# Side-chain replacements in a minibinder against SRAP

The surface that this 74-residue minibinder covers on the SOS response associated peptidase (SRAP) of *Sphingomonas baiyangensis* centres on an exposed strand edge among hydrophobic side chains. The target's N-terminal segment lies on one flank and a helical patch on the other. The binder's fourth strand pairs with the edge, its second and third strands meet the N-terminal segment, and its helix reaches the helical patch.

Target sequence: MIEAAWGMHLGEDGAKPFKFLRSEGKQFRTHRCLVPASEFQVKNGDRRFRVTLEDGNFFYLAGVWQPPIDGRPTSFAVITIEANPDVFFYQERQGAVLLRRQNMAWLDLSVPQDELLVALPPRSFAIEEIPPRQPELRQAELAF

Starting binder sequence: MITIKVIDEDGKEVEATAEIVGRRKDDDGDDISIAKVRIEENGEEKDFPIIFIDFSTKEIEKILRDVLKELINA

In silico complex, binder last:
């Protein structure tokens, strides 16, 4: 049985794990993964918005992982980028969405990462406000 | 376990498998599943994890079938 924890450690005792890792200035030469998602959420002040692909399909976020270390299980983080123009209106950062044909290129390093870790063009997403009065159920949504 | 085997344009065999290898619920309430995807082409084997946050087993199996098809065609 293999367990995976959301949140990577830098190996320092007492350091909090990080669930998100900015792409700028970094090279991801090993331990790449895919993180499927149907939506993510962004926040603007007290307002929250659900972001999905325009066609409603699942998408894949670029991720990185590390093997078990110091009694900790396998762990992972989602890579973030500057948001595409539509999402940027609400929140400056988003997860790096991969096109389906880019999944293998991400995983096998066959294409330079700066060609893959880029925002989708305008009108790629549907954005819907989440009413502020609804009690939130347990959150599984990716909030960057 | 999901298995797909195809013959590419060069007549070479490509085999891909996917299997859910673990599930964990953490203190934050996140339900994390990890699948191991294995691709074998020309005697070379590559393994990749695909990590699911709060997907049911049924949803994971559906997504794994789709992702295997995409990876083989890459």
């Amino acid at each position: 049985m293999i367990e995976a924890a959301w949140g990577m450690h830098l190996g320092e005792d007492g350091a909090k794990p990080f669930k998100f890792l900015r792409s700028e200035g970094k090279q991801f030469r090993t331990h790449r993964c895919l993180v499927p998602a149907s939506e993510f959420q962004v926040k603007n002040g007290d307002r929250r918005f659900r972001v999905t692909l325009e066609d409603g399909n699942f998408f894949y976020l670029a991720g990185v992982w590390q093997p078990p270390i110091d009694g900790r299980p396998t762990s992972f983080a989602v890579i973030t980028i500057e948001a595409n123009p539509d999402v940027f209106f609400y929140q400056e950062r988003q997860g790096a969405v991969l096109l389906r044909r880019q999944n293998m290129a991400w995983l096998d390093l066959s294409v330079p990462q700066d060609e893959l870790l880029v925002a989708l063009p305008p009108r790629s997403f549907a954005i819907e406000e989440i009413p502020p009065r609804q009690p939130e159920l347990r959150q599984a949504e990716l909030a960057f | 376990m999901i298995t797909i085997k195809v013959i590419d344009e060069d007549g070479k065999e490509v085999e891909a498998t996917a299997e859910i290898v673990g599930r964990r619920k953490d203190d934050d309430g996140d339900d994390i599943s990890i699948a191991k995807v294995r691709i074998e082409e020309n005697g070379e084997e590559k393994d990749f994890p695909i990590i699911f946050i709060d997907f049911s087993t049924k949803e994971i199996e559906k997504i794994l079938r789709d992702v295997l098809k995409e990876l083989i065609n890459a």

All structures and outcomes described here are computed rather than measured. Each round modifies the best design so far, called the reference, and is compared with it. Target residues are labelled as such, and all others belong to the binder.

## Round 1: K25Y/G29L/A74R

Lys25 lies near the like-charged target Arg138, to which the Gly29 backbone hydrogen-bonds, and the terminal Ala74 touches target Met104. The predicted consequence of K25Y/G29L/A74R for complex formation is a large loss.

Arg74 still meets target Met104, but Tyr25 and Leu29 find no lasting partner, and Pro49 loses its backbone bond to target Leu34. The local changes do not explain this distant disturbance.

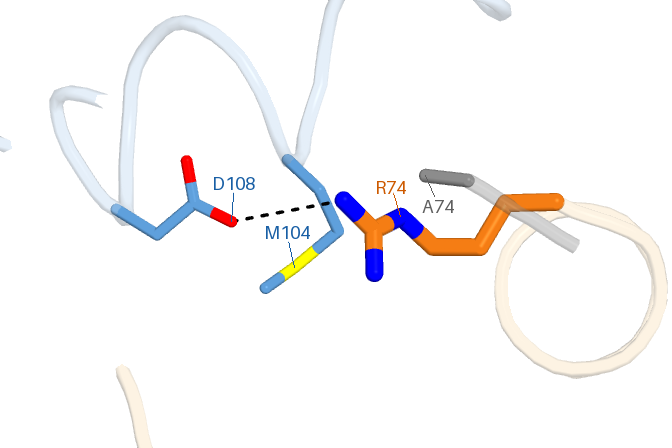
A74R is shown with target Met104 and Asp108, the old side chain in gray, the new in orange and target residues in blue. These views use one predicted model apiece and draw its polar contacts as dashes; only those that persist from model to model count as bonds in the text.

## Round 2: D54N/I63L/E70L

Loop residue Asp54 touches target Ala140. In the helix, Ile63 rests on target Pro36, Phe58 and Tyr60, and Glu70 on target Arg100. With D54N/I63L/E70L, the modelled complex seems more loosely bound.

Leu70 adds target Tyr60, but Asn54 disengages and Leu63 keeps only target Phe58. The Pro49 backbone bond also disappears, suggesting a less well-seated binder.

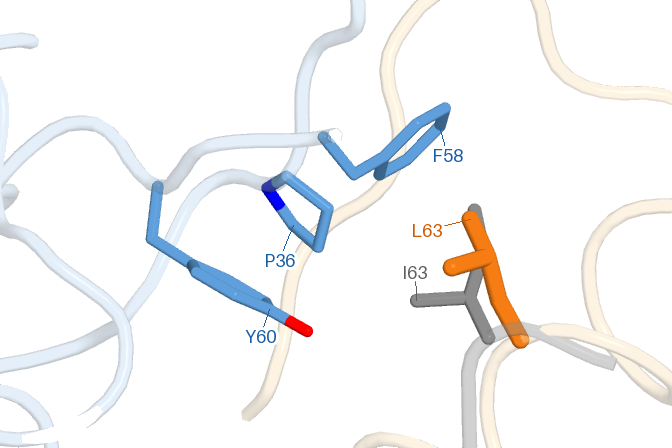
I63L is shown with target Pro36, Phe58 and Tyr60.

## Round 3: E40V/K46R/P49I

Glu40, in the third strand, has no stable target contact. In the fourth, Lys46 forms a salt bridge with target Asp108, while Pro49 touches target Cys33 and Trp65 and bonds to the backbone of target Leu34. Where E40V/K46R/P49I is made, predicted affinity climbs, and this design becomes the reference.

Arg46 keeps the bridge and adds target Met104, Ile49 retains the proline's contacts, and Val40 makes none. Isoleucine probably suits a strand better than proline, although no single replacement can be credited.

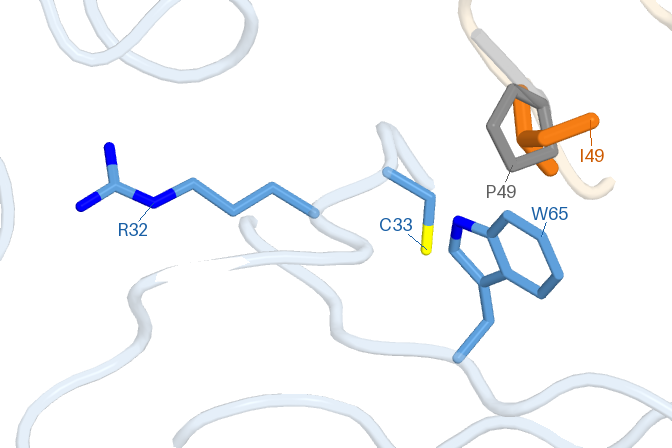
P49I is shown with target Arg32, Cys33 and Trp65.

## Round 4: I49A/F52I/I63T

Ile49 covers target Cys33 and Trp65, Phe52 touches target Pro36, and Ile63 meets target Pro36 and Phe58. The prediction for I49A/F52I/I63T marks affinity as sharply down.

Ala49 loses target Cys33, Ile52 disengages, and Thr63 keeps only target Pro36. Shrinking three hydrophobic side chains together probably thins the central packing too far.

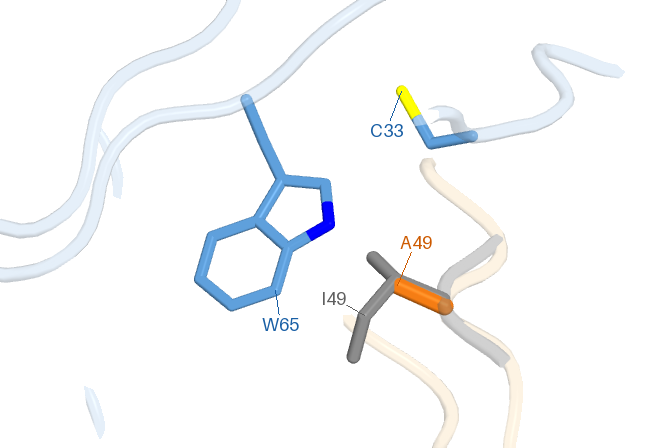
I49A is shown with target Cys33 and Trp65.

## Round 5: G22E/F48P/V67T

Gly22 grazes target Ile2, Phe48 lies against target Met104, Leu107 and Asp108, and the helical Val67 touches target Tyr60. Applying G22E/F48P/V67T yields a far looser predicted binder.

The pose shifts, with Glu22 grazing target Thr74 and Thr67 hydrogen-bonding to target Tyr60. Pro48 holds no contact and, lacking an amide hydrogen, plausibly distorts the fourth strand.

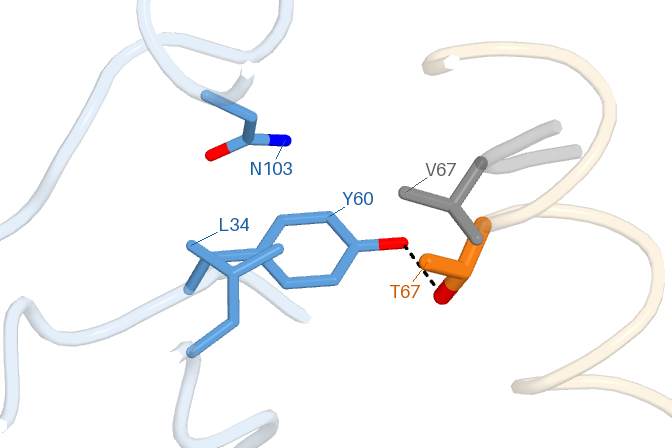
V67T is shown with target Leu34, Tyr60 and Asn103.

## Round 6: F48M/I49L/D54K

Phe48 covers the helical patch, Ile49 sits at the strand edge, and Asp54 touches target Ala140. F48M/I49L/D54K brings a large computed loss in complex formation.

Met48 retains target Met104 and Leu107, but Lys54 has no partner, and Leu49 keeps only target Trp65, losing its backbone bond. Weakened strand pairing may contribute.

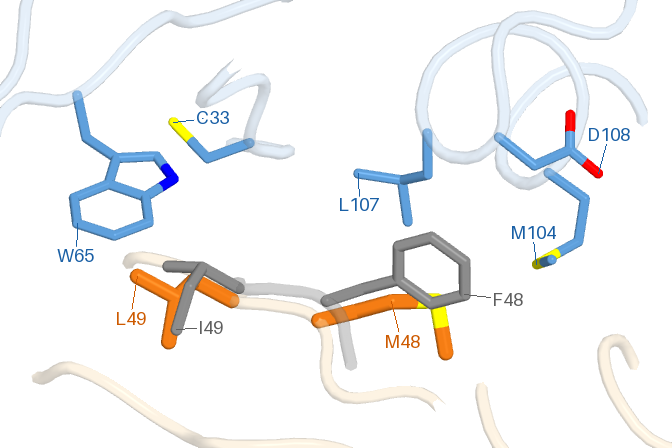
I49L and F48M are shown with target Cys33, Trp65, Met104 and Leu107.

## Round 7: V21I/I34V/F48P

Val21 pairs with target Ile2, Ile34 touches target Ile2 and Ala4, and Phe48 covers the helical patch. With V21I/I34V/F48P, the modelled complex seems much more loosely bound.

No reliable pose emerges, so new contacts cannot be assigned. The strand proline, shared with round 5, is the likeliest cause.

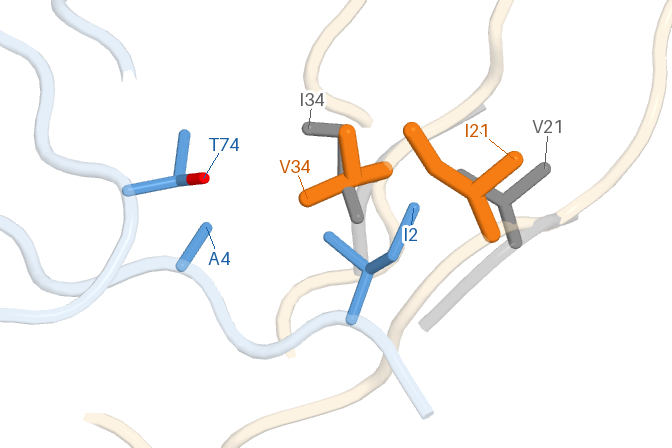
V21I and I34V are laid onto the earlier design's pose beside target Ile2, Ala4 and Thr74.

## Round 8: R46H/I49V/I53E

Along the fourth strand, Arg46 bridges to target Asp108, Ile49 touches target Cys33 and Trp65, and Ile53 nestles against target Trp6, Val35 and Phe76. Under R46H/I49V/I53E, predicted affinity falls steeply.

Val49 preserves its contacts, whereas His46 disengages and Glu53 keeps only target Trp6. A carboxylate is probably costly in such hydrophobic surroundings.

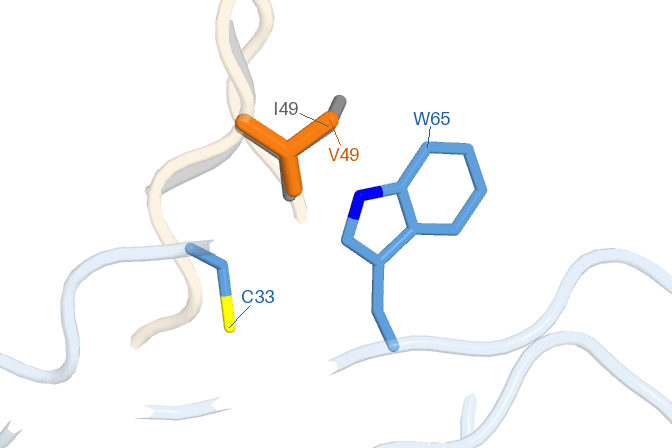
I49V is shown with target Cys33 and Trp65.

## Round 9: I51Q/V67M/L71I

Ile51 pairs with target Leu34 and touches target Phe76. Val67 meets target Tyr60, and Leu71 spans target Asn103, Met104 and Leu107. For I51Q/V67M/L71I, computed affinity registers far below the reference.

Gln51 and Met67 make no lasting contact, and Ile71 reaches only target Met104. A polar residue in the middle of the pairing strand may unseat the interface.

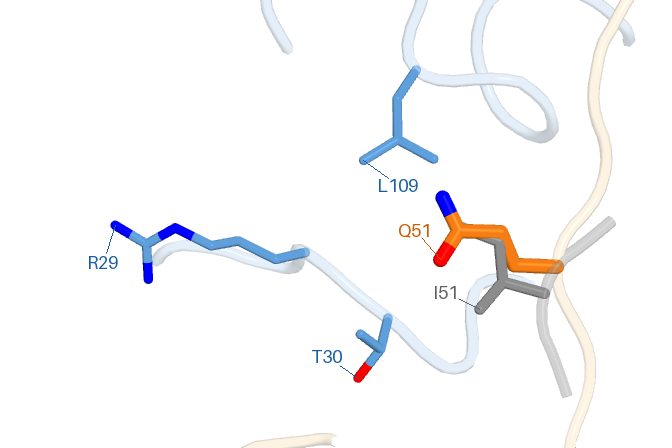
I51Q is shown near target Arg29, Thr30 and Leu109, with the old binder laid onto the new pose.

## Round 10: F48Y/I50A/L71F

Phe48 and Leu71 share the helical patch, while Ile50 rests on target Leu34 and Pro36. Applied to the reference, F48Y/I50A/L71F is predicted to yield a looser binder.

Tyr48 retains target Met104 and Leu107, but Ala50 only grazes target Leu34, and Phe71 touches target Met104 alone. Alanine seems too small for its site, and the rigid ring at 71 may fit less well than leucine.

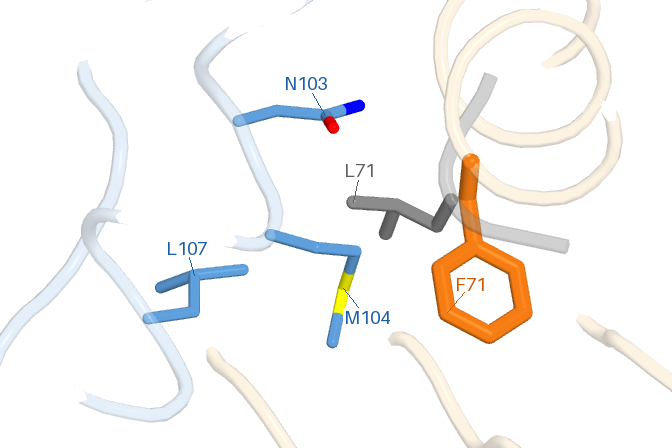
L71F is shown with target Asn103, Met104 and Leu107.

## Round 11: D30W/I50W/F52M

Asp30 touches target Trp6 and bridges to target Lys19, while Ile50 and Phe52 both meet target Pro36. The expected consequence of D30W/I50W/F52M is a large loss in binding.

All three new side chains keep their packing partners, but the salt bridge goes, and Leu71 and Ala74 lose contacts with the helical patch. The bulk of Trp50 may push the binder's helix away.

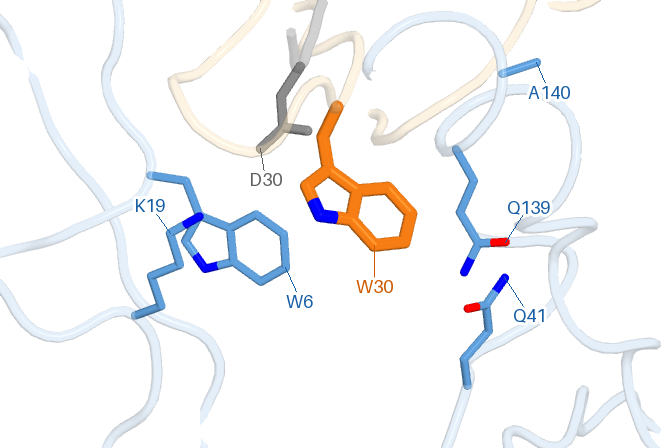
D30W is shown with target Trp6, Lys19 and Ala140.

## Round 12: G22F/R24Y/I53L

Gly22 grazes target Ile2, Arg24 bridges to target Glu3, and Ile53 touches target Trp6, Val35 and Phe76. With G22F/R24Y/I53L, the computed complex appears less tightly bound.

Both new rings lie against the N-terminal segment, Tyr24 hydrogen-bonds to the backbone of target Ala4, and Leu53 exchanges target Val35 for target Leu142. However, Val21 and Ile34 release target Ile2, so the added contacts may displace more useful ones.

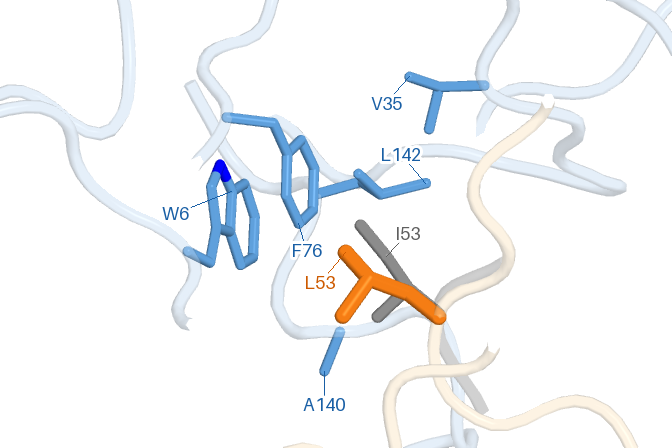
I53L is shown with target Trp6, Val35, Phe76 and Leu142.

## Round 13: V21A/I50V/V67T

Val21 meets target Ile2 through both backbone and side chain, Ile50 touches target Leu34 and Pro36, and Val67 rests on target Tyr60. Where V21A/I50V/V67T is made, predicted affinity rises, and these replacements join the reference.

Ala21 gives up packing but keeps its backbone bond to target Ile2, and Gly22 adds another. Val50 retains both partners, while Thr67 adds a hydrogen bond to target Tyr60. The new bonds plausibly help, although round 5 shows that V67T does not guarantee a gain.

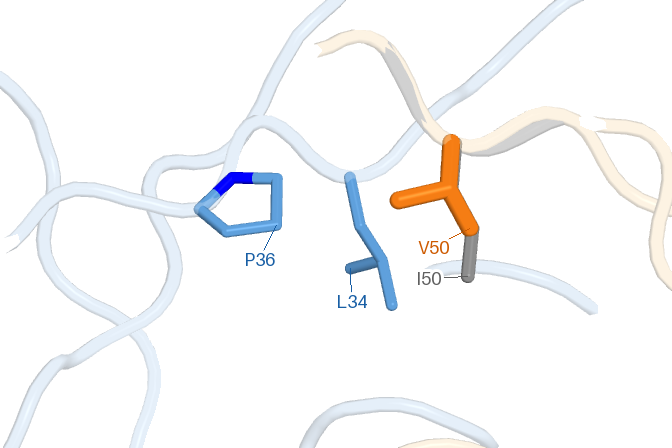
I50V is shown with target Leu34 and Pro36.

## Round 14: A21F/F55E/I63T

Ala21 pairs with target Ile2, loop residue Phe55 covers target Pro36 and Ala37, and Ile63 touches target Pro36 and Phe58. The prediction for A21F/F55E/I63T marks affinity as down.

Thr63 keeps its partners, but Glu55 disengages, and both backbone bonds to target Ile2 vanish. Phe21, which only brushes the target, may be too large to allow close pairing.

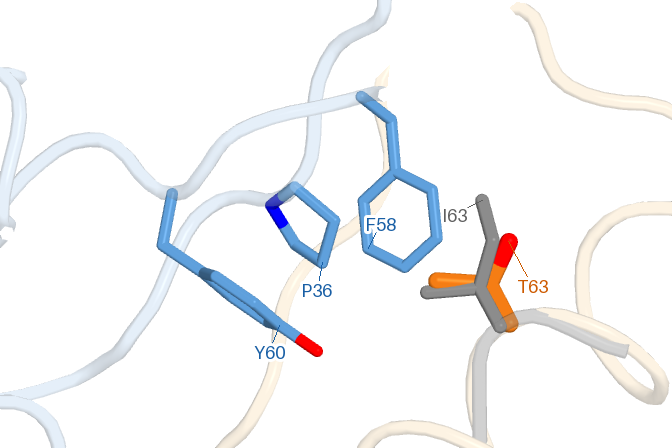
I63T is shown with target Pro36, Phe58 and Tyr60.

## Round 15: D30N/R46T/E70N

Asp30 and Arg46 form salt bridges with target Lys19 and Asp108 respectively, and Glu70 touches target Arg100. Applying D30N/R46T/E70N yields a binder predicted to be about equivalent to the reference, which is retained.

Both bridges disappear, while Asn30 stays on target Trp6 and Asn70 hydrogen-bonds to target Tyr60. The bridges may contribute little, or the new bond may offset their loss.

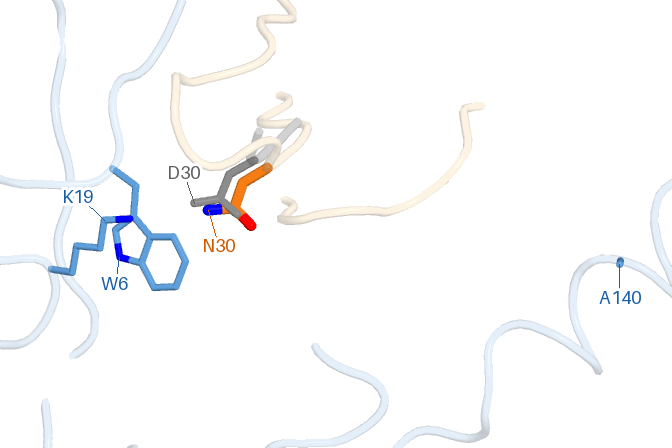
D30N is shown with target Trp6, Lys19 and Ala140.

## Round 16: R23F/K36L/V50L

Arg23 grazes target Ile2 and Glu3, Lys36 touches target Ile2, and Val50 meets target Leu34 and Pro36. R23F/K36L/V50L makes essentially no computed difference to complex formation and is not carried forward.

Phe23 remains peripheral, Leu36 keeps the lysine's contact, and Leu50 retains only target Leu34. Position 50 apparently accepts several medium-sized aliphatic side chains.

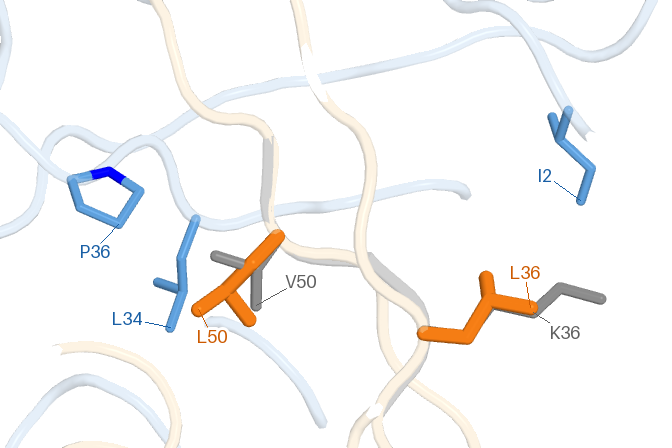
V50L and K36L are shown with target Ile2, Leu34 and Pro36.

## Round 17: I34V/E70Q/A74S

Ile34 touches target Ile2 and Ala4, Glu70 meets target Arg100, and Ala74 rests on target Met104. With I34V/E70Q/A74S, the modelled complex seems about as tightly bound, and the reference stands.

These contacts all persist, probably because the replacements are conservative. Gln70 adds a hydrogen bond to target Asn103 without evident net benefit.

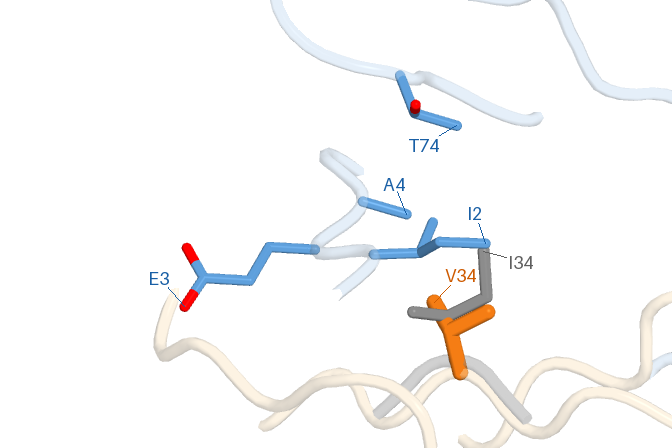
I34V is shown with target Ile2, Glu3, Ala4 and Thr74.

## Round 18: I39V/I51F/E70D

Ile39 grazes target Met104, Ile51 pairs with target Leu34 and touches target Phe76, and Glu70 meets target Arg100. Under I39V/I51F/E70D, predicted affinity is preserved, leaving the reference unchanged.

Val39 stays marginal, Phe51 adds target Ala4, Cys33, Trp65 and Thr74, and Asp70 gains polar bonds to target Tyr60 and Arg100. Losses at Gly22 and Asp30, along the N-terminal segment, may cancel these gains.

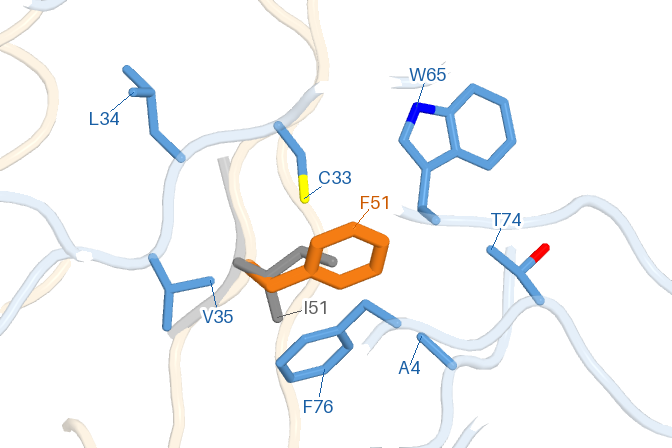
I51F is shown with target Ala4, Cys33, Trp65, Thr74 and Phe76.

## Round 19: I34V/I49M/F55L

Ile34 touches target Ile2 and Ala4, Ile49 covers target Cys33 and Trp65, and Phe55 meets target Pro36 and Ala37. For I34V/I49M/F55L, computed affinity registers as level, and the reference is kept.

Val34 holds its contacts, Leu55 only brushes target Pro36, and Met49 loses target Cys33. Unlike Leu49 in round 6, Met49 keeps the backbone bond, which may matter more than the lost packing.

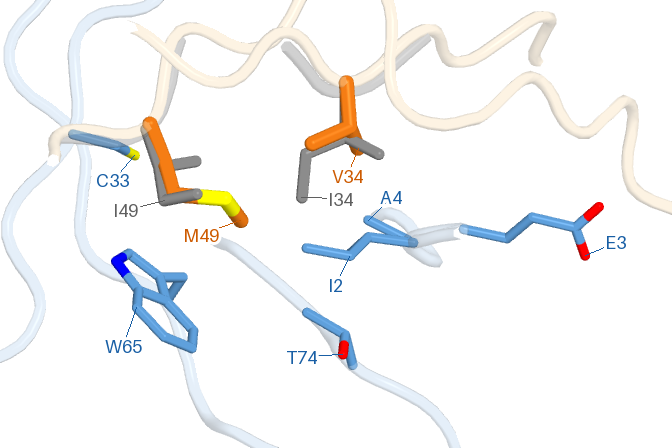
I49M and I34V are shown with target Ile2, Ala4, Cys33 and Trp65.

## The design carrying V21A/E40V/K46R/P49I/I50V/V67T

The best design overall is that of round 13, which includes the replacements of round 3 and is predicted to bind more tightly than the start.

Final binder sequence: MITIKVIDEDGKEVEATAEIAGRRKDDDGDDISIAKVRIVENGEERDFIVIFIDFSTKEIEKILRDTLKELINA

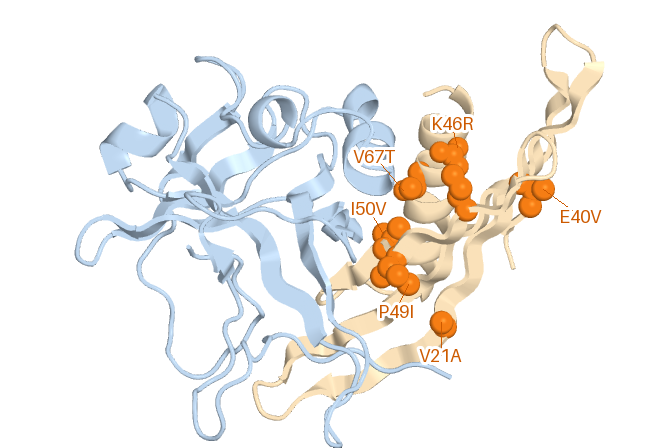
The final complex is shown with the target in pale blue, the binder in pale orange and side chains that differ from the start as orange spheres.

## What the target asks of a binder

The predictions favor a fourth strand that pairs with target Leu34 through positions 49 and 51 and presents hydrophobic side chains along its length. Isoleucine serves at both, with methionine tolerated at 49 and phenylalanine at 51. Position 50 suits a medium-sized aliphatic residue, and Ile53 meets target Trp6 and Phe76.

Around this strand, the favored design places Phe48 and Leu71 on target Met104 and Leu107, Phe52 and Ile63 on target Pro36, and the Thr67 hydroxyl at target Tyr60. Small residues at 21 and 22 appear to allow backbone pairing with target Ile2. Position 70 accepts various polar residues, and the salt bridges at 30 and 46 seem replaceable.

Because replacements always come in groups, these assignments remain inferences. Within that limit, the predictions argue against proline at 48, polar or charged residues at 51 and 53, very small or very large residues at 50, aromatic rings at 21 and 22, and shrinking several central hydrophobic side chains at once.